# Designing a nanobody against a bacterial quinol monooxygenase

The surface this nanobody covers on its target, a bacterial quinol monooxygenase, combines a helical patch with a neighboring strand. The strand offers backbone hydrogen bonds, while the helices present both hydrophobic and charged side chains. Every structure and outcome here comes from a predictive model, with no binding measured.

Target sequence: MMRRVKPAMGALTLAAFMLAVGAGRQARALTVPDKPIVRIAEVEIDPAQIEEYKTYLREEIAASVAREPGVLSLSAVAIAGQPASIRLLEVYASDAAYQAHLRTPHFLKYKQGTADMVRSLRLIETEPVMLCAKGGGSYC

Starting nanobody: QVQLQESGGGLVQPGGSLRLSCAASGSIYKISENGWYRQPPGKQREWVATIYGSGYALYADSVKGRFAISRDNAKNTVYLQMNDLKPEDTAVYYCNAANSIGLSWGQGTQVTVSS

Modelled complex:
């Protein structure tokens, strides 16, 4: 089922306050959305530019996973026999994590550098069924 | 499929302003991002700006500070406000939209910046 008629991230509410409580009075808690963002991207790349595209993509993925605690997994594959048909599974810890990712210099470099290489794009919001890997998965 | 129609292009003097509109219809649910691109005469199409569902916007360096992308969800319309226009902004401007069905493009609107 397709979710998010509108950017669900537009409903992101970050309200942070602390109450010093000695008794169990009504307390206001820090509210951070705990809902992961899980997306499939299906990208068709200009075949003449696929190797340059993959260089940008590898750099962006590596920087994202290494530098952003909220990027839990970024996996990219090419369909066998169709080297310019790229499929990504993207897992972000929260909407806030996804929004932070969009503001990074490594994402901007990727976006600017590859913008003229993309011939087709599908961006699919998903609900995870199970995300497991050896060594532990966050949603296993 | 999303159908997109640009409007608002035209002839303007350097330093002037234009607002482009991109109206969406058809299979418009769950558009994840909208973009503006331009194709200058004799050159390849280049990225101008993207707006994400959250309202966060990214801009190419060449237009940052002069252009603003926005979206009116009630009207299913994306705008590109272009200020301090320069002759190098002359191009056919295209909008696009991406969702789970695919990437859709408008037919383009001509912007000409000339003294």
């Amino acid at each position: 089922m397709m979710r998010r008629v509108k950017p669900a991230m537009g409903a992101l509410t970050l309200a942070a306050f602390m109450l010093a409580v000695g008794a169990g009075r009504q307390a206001r808690a820090l509210t951070v959305p705990d809902k992961p963002i899980v997306r499939i991207a299906e990208v068709e790349i200009d075949p003449a530019q696929i190797e340059e595209y993959k260089t940008y993509l590898r750099e962006e993925i590596a920087a994202s996973v290494a530098r952003e605690p909220g990027v839990l997994s970024l996996s990219a594959v090419a369909i066998a026999g169709q080297p310019a048909s790229i499929r990504l599974l993207e897992v972000y810890a929260s909407d806030a994590a996804y929004q932070a990712h969009l503001r990074t210099p490594h994402f901007l470099k990727y976006k600017q550098g590859t913008a003229d290489m993309v011939r087709s794009l599908r961006l699919i919001e998903t609900e995870p069924v199970m995300l497991c890997a050896k060594g532990g998965g966050s949603y296993c | 499929q999303v159908q997109l129609q640009e409007s608002g292009g035209g002839l303007v003097q350097p330093g002037g302003s234009l607002r482009l509109s991109c109206a969406a219809s058809g299979s418009i649910y769950k558009i994840s991002e909208n973009g503006w691109y331009r194709q200058p005469p004799g050159k390849q199409r280049e990225w101008v700006a993207t707006i994400y569902g959250s309202g966060y916007a990214l801009y190419a360096d060449s237009v940052k500070g002069r252009f603003a992308i926005s979206r009116d969800n009630a009207k299913n319309t994306v705008y590109l406000q272009m200020n301090d226009l320069k002759p190098e902004d002359t191009a056919v401007y295209y909008c696009n939209a991406a969702n789970s069905i695919g990437l859709s493009w408008g037919q383009g609107t001509q912007v000409t910046v000339s003294s």

Numbering runs sequentially along each chain rather than by an antibody scheme. All mutations are in the nanobody, and each candidate is built from and compared with the incumbent, the best design so far.

## N99W

Q: What does N99W do in CDR3?

A: Predicted binding is much weaker. Binder N99 makes a backbone hydrogen bond with target L123, but with tryptophan the complex cannot be placed reliably. The bulky ring may obstruct this close approach.

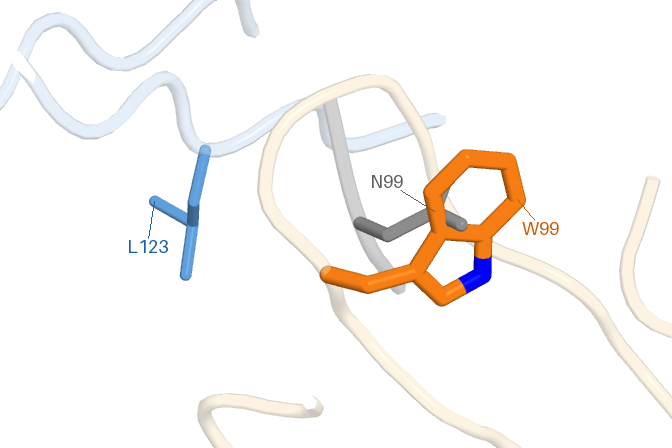
N99W near target L123, with the old side chain gray, the new one orange and target residues blue. Only one of the repeated predictions is pictured each time, with dashes for its possible hydrogen bonds; the discussion ignores those that don't recur across predictions.

## Y56R

Q: How does Y56R fare in CDR2?

A: The calculation strongly disfavors it. Binder Y56 rests against target L102 and R103, whereas arginine yields no dependable arrangement. A positive charge probably suits neither the leucine nor the like-charged arginine.

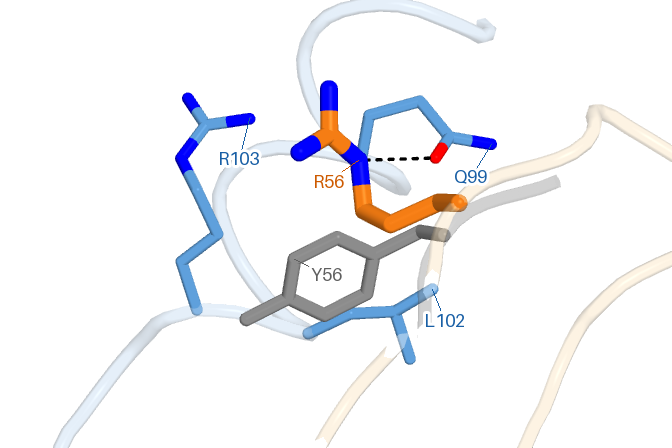
Y56R with target Q99, L102 and R103.

## S100K

Q: What follows from S100K in CDR3?

A: Predicted binding falls sharply. Binder S100 hydrogen-bonds through backbone atoms with target R122 and L123 and touches I124. Lysine leaves the docking uncertain, perhaps because it is long and positive so near target R122.

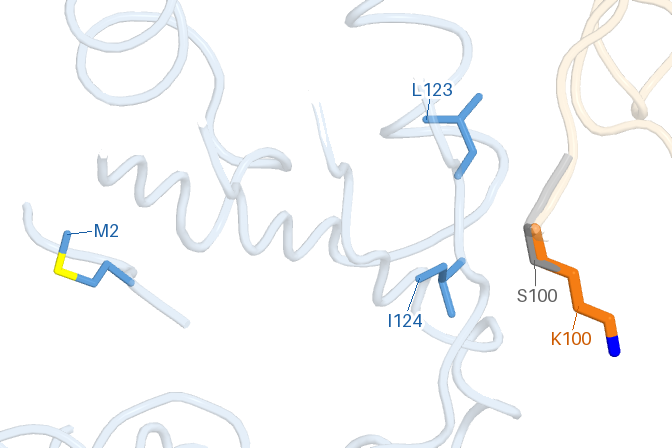
S100K with target M2, L123 and I124.

## N99A

Q: What if CDR3 takes N99A?

A: This candidate is heavily disfavored by the calculation. The backbone bond to target L123 gives way to an unresolved complex. Alanine is small, so bulk alone cannot explain this position, and polarity may matter.

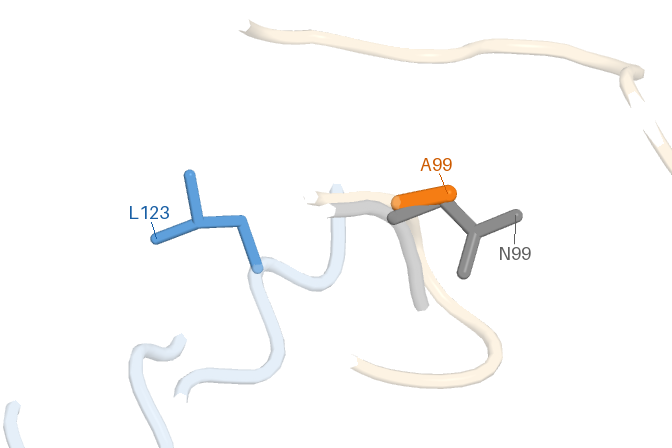
N99A beside target L123.

## Y29G

Q: What is the effect of Y29G in CDR1?

A: Predicted binding is weaker. Neither residue touches the target consistently, yet binder E33 loses contact with target L123. Glycine may loosen the loop, an indirect effect.

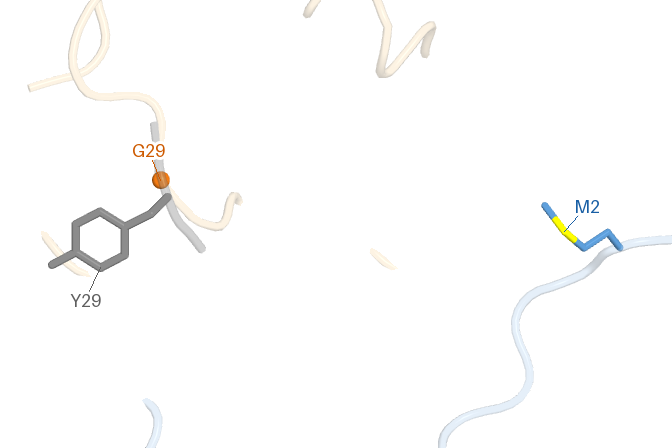
Y29G with target M2.

## G102A

Q: How does CDR3 respond to G102A?

A: The calculation disfavors it by a wide margin. Binder G102 only grazes target L121 and R122, yet adding a methyl group leaves no trustworthy binding mode. Space may be tight, or the loop may need glycine's backbone angles.

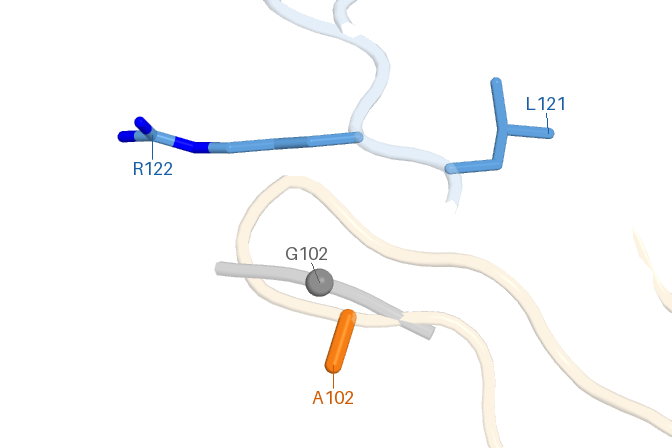
G102A near target L121 and R122.

## G102K

Q: And G102K at the same position?

A: Predicted binding is far weaker. Glycine's light touch on target L121 and R122 is replaced by an unsettled interface. Charge repulsion could contribute, but the alanine result points to a problem with side chains in general.

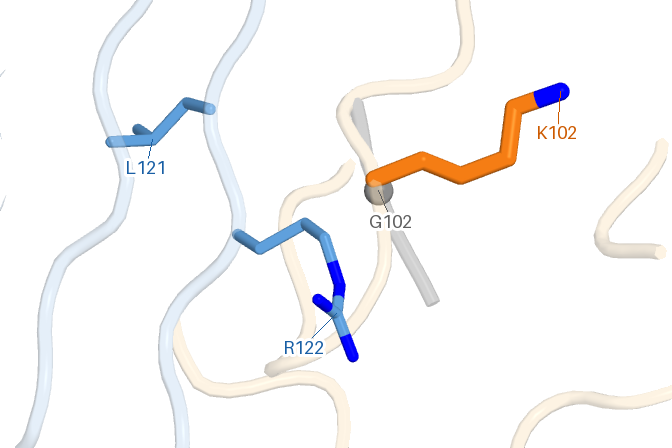
G102K laid onto the incumbent's pose, with target L121 and R122.

## L103E

Q: What happens with L103E in CDR3?

A: It is strongly disfavored by the calculation. Binder L103 lies against target S120 and L121 and shares a backbone hydrogen bond with the latter. With glutamate the docking is unreliable, plausibly because partly burying a charge is costly.

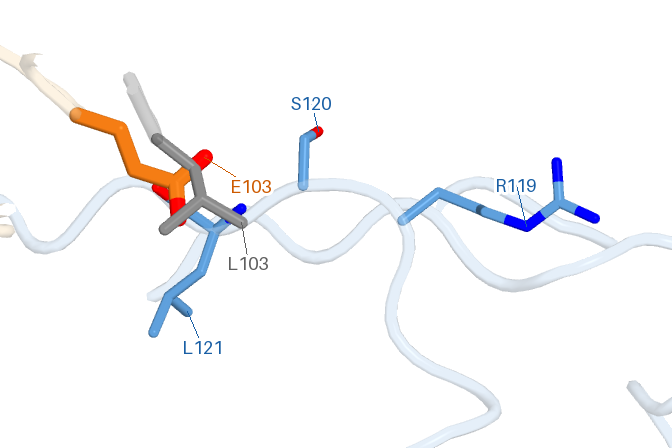
L103E with target R119, S120 and L121.

## G102S

Q: Where does G102S leave CDR3?

A: With much weaker predicted binding. The model cannot settle the serine variant where glycine skims target L121 and R122. Nonpolar, charged and polar replacements have now fared alike, suggesting a need for glycine itself.

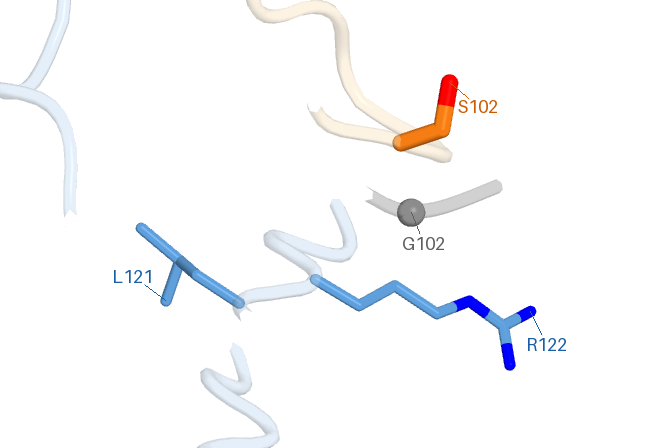
G102S beside target L121 and R122.

## L103I

Q: What does exchanging isomers with L103I do?

A: Predicted binding drops steeply. Leucine fits against target S120 and L121, but isoleucine gives no convincing complex. Both are hydrophobic, so shape seems important: isoleucine branches right beside the backbone.

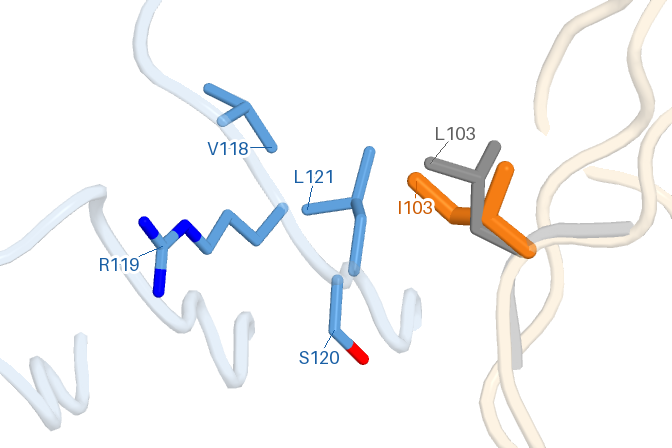
L103I laid onto the incumbent's pose, with target V118, R119, S120 and L121.

## N99S

Q: What comes of N99S in CDR3?

A: Predicted binding is much stronger, and this candidate becomes the incumbent. Serine keeps the backbone bond to target L123. Elsewhere, binder K30 gains a salt bridge with target E125, and binder W47 a backbone hydrogen bond with target D116.

Considering tryptophan and alanine too, a small polar side chain may seat the loop best, though the local contacts do not show why.

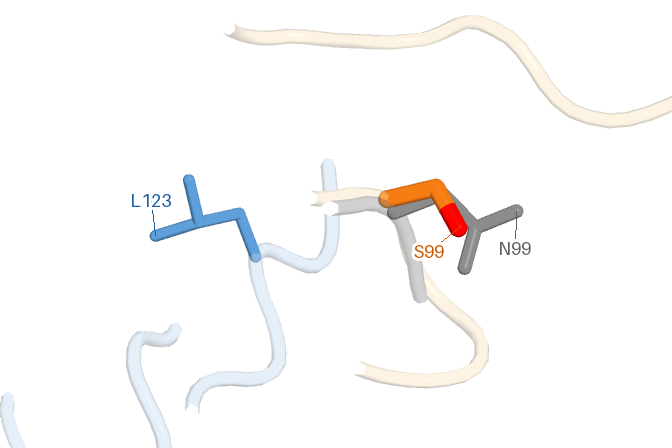
N99S near target L123.

## Y56L

Q: How does Y56L compare in CDR2?

A: The calculation favors it, so it joins N99S in the incumbent. Leucine retains tyrosine's contacts with target L102 and R103, and probably offers a compact hydrophobic fit that arginine could not.

The framework contacts also shift. Binder Q44 meets target D116 and binder R45 forms a salt bridge with it, while binder W47 loses its links to target A115 and D116. Binder K30 sits less closely against target E125 but keeps the salt bridge.

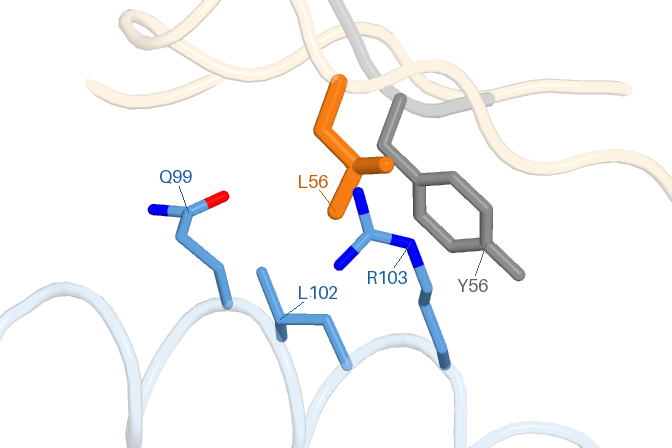
Y56L with target Q99, L102 and R103.

## S32K

Q: What does S32K bring to CDR1?

A: Predicted binding is essentially unchanged, and the incumbent stays. Lysine touches target L123, as serine does, and also reaches target E125. That acid already pairs with binder K30, which may leave little to gain.

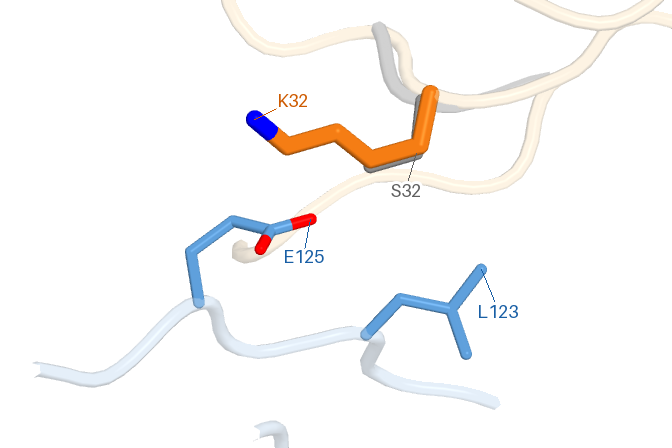
S32K with target L123 and E125.

## E33V

Q: What is the result of E33V in CDR1?

A: The calculation weighs heavily against it. Binder E33 forms a salt bridge with target K111 and leans on target L123. Valine cannot pair with the charge, a likely reason the model finds no secure placement.

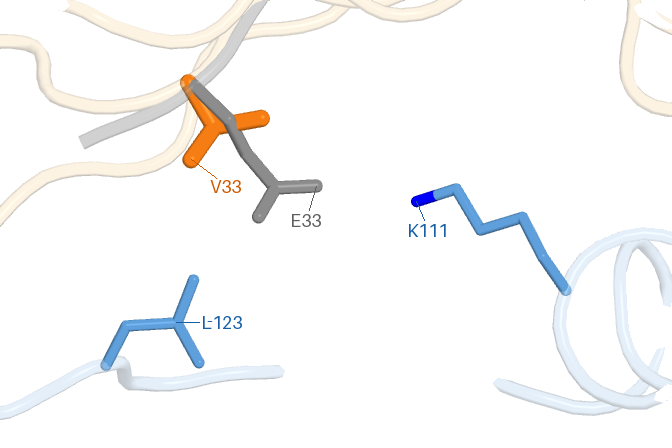
E33V laid onto the incumbent's pose, with target K111 and L123.

## L58T

Q: How does CDR2 fare with L58T?

A: Predicted binding is stronger, and the mutation is carried forward. Binder L58 touches target L102, F107 and L108, whereas threonine keeps only L108. Meanwhile, binder L56 reaches target Q99 and binder R45 settles against target D116. The smaller side chain may let its neighbors sit closer.

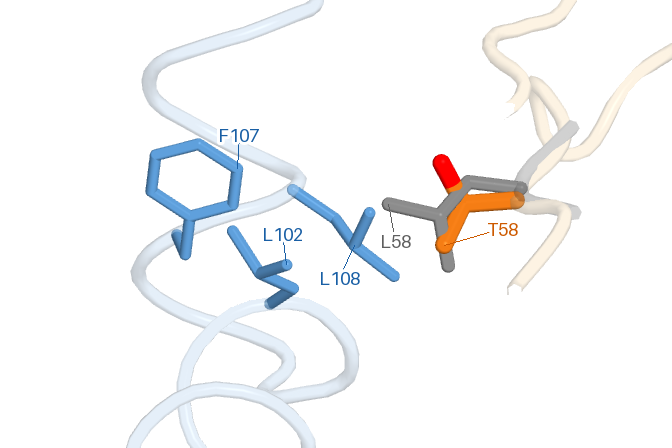
L58T with target L102, F107 and L108.

## L103I with N99S, Y56L and L58T

Q: What does L103I do in this background?

A: It is disfavored by the calculation, though less severely than before. Isoleucine keeps the backbone bond to target L121, but rests against target S120 instead of L121. Binder A98 also loses touch with target L123. Again, the branching seems to suit this strand poorly.

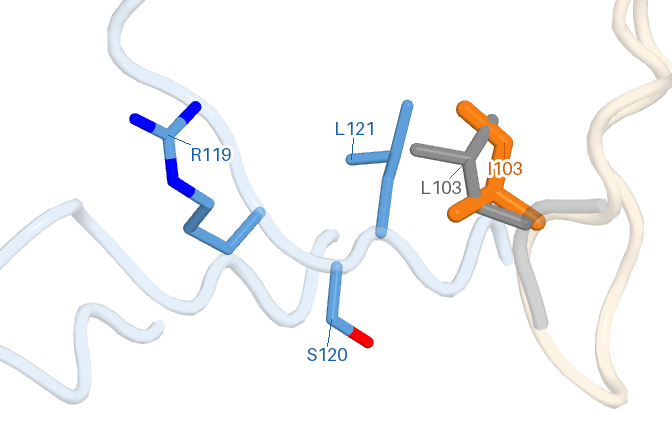
L103I with target R119, S120 and L121.

## S99T

Q: What does S99T change in CDR3?

A: Predicted binding weakens, so serine stays. Both residues make the backbone bond to target L123, and the contacts do not explain the difference. Threonine's extra methyl group may crowd the loop.

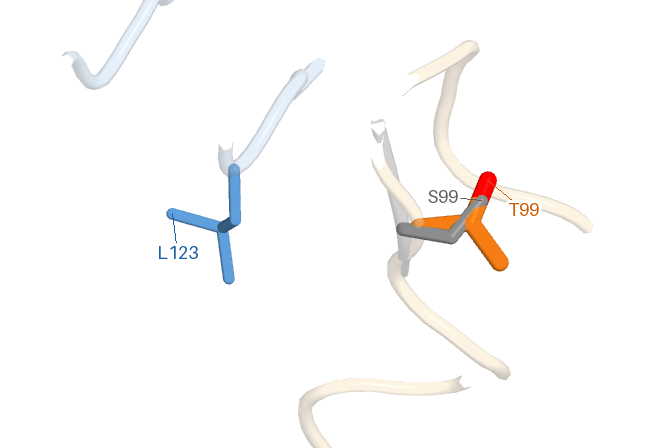
S99T beside target L123.

## The final design

The best design carries N99S, Y56L and L58T. The calculation strongly favors it over the start and models its interface with confidence.

Final nanobody: QVQLQESGGGLVQPGGSLRLSCAASGSIYKISENGWYRQPPGKQREWVATIYGSGLATYADSVKGRFAISRDNAKNTVYLQMNDLKPEDTAVYYCNAASSIGLSWGQGTQVTVSS

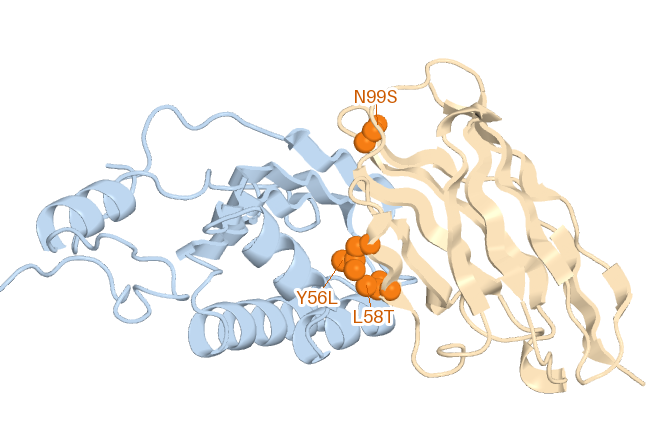
The final complex, with the target pale blue, the binder pale orange and the side chains that differ from the start as orange spheres.

## What this target wants

Along the target strand from L121 to L123, the predictions favor backbone pairing with binder positions 99, 100 and 103. In this loop they prefer serine at 99 and 100, glycine at 102 and leucine at 103.

Against the helical patch around target L102, R103 and L108, they favor leucine at binder 56 and the smaller threonine at 58. Binder E33 supplies an acid for target K111. Binder K30 pairs with target E125, and Y37, Q44, R45, W47, Y52 and S54 of the binder add further contacts, though none of these was mutated.

The predictions argue against replacing binder G102 or removing the acid at 33. They also disfavor positive charge at binder 56 or 100, glutamate or isoleucine at 103, glycine at 29, and tryptophan, alanine or threonine in place of serine at 99. Side-chain shape and loop fit appear to matter more than simply adding contacts.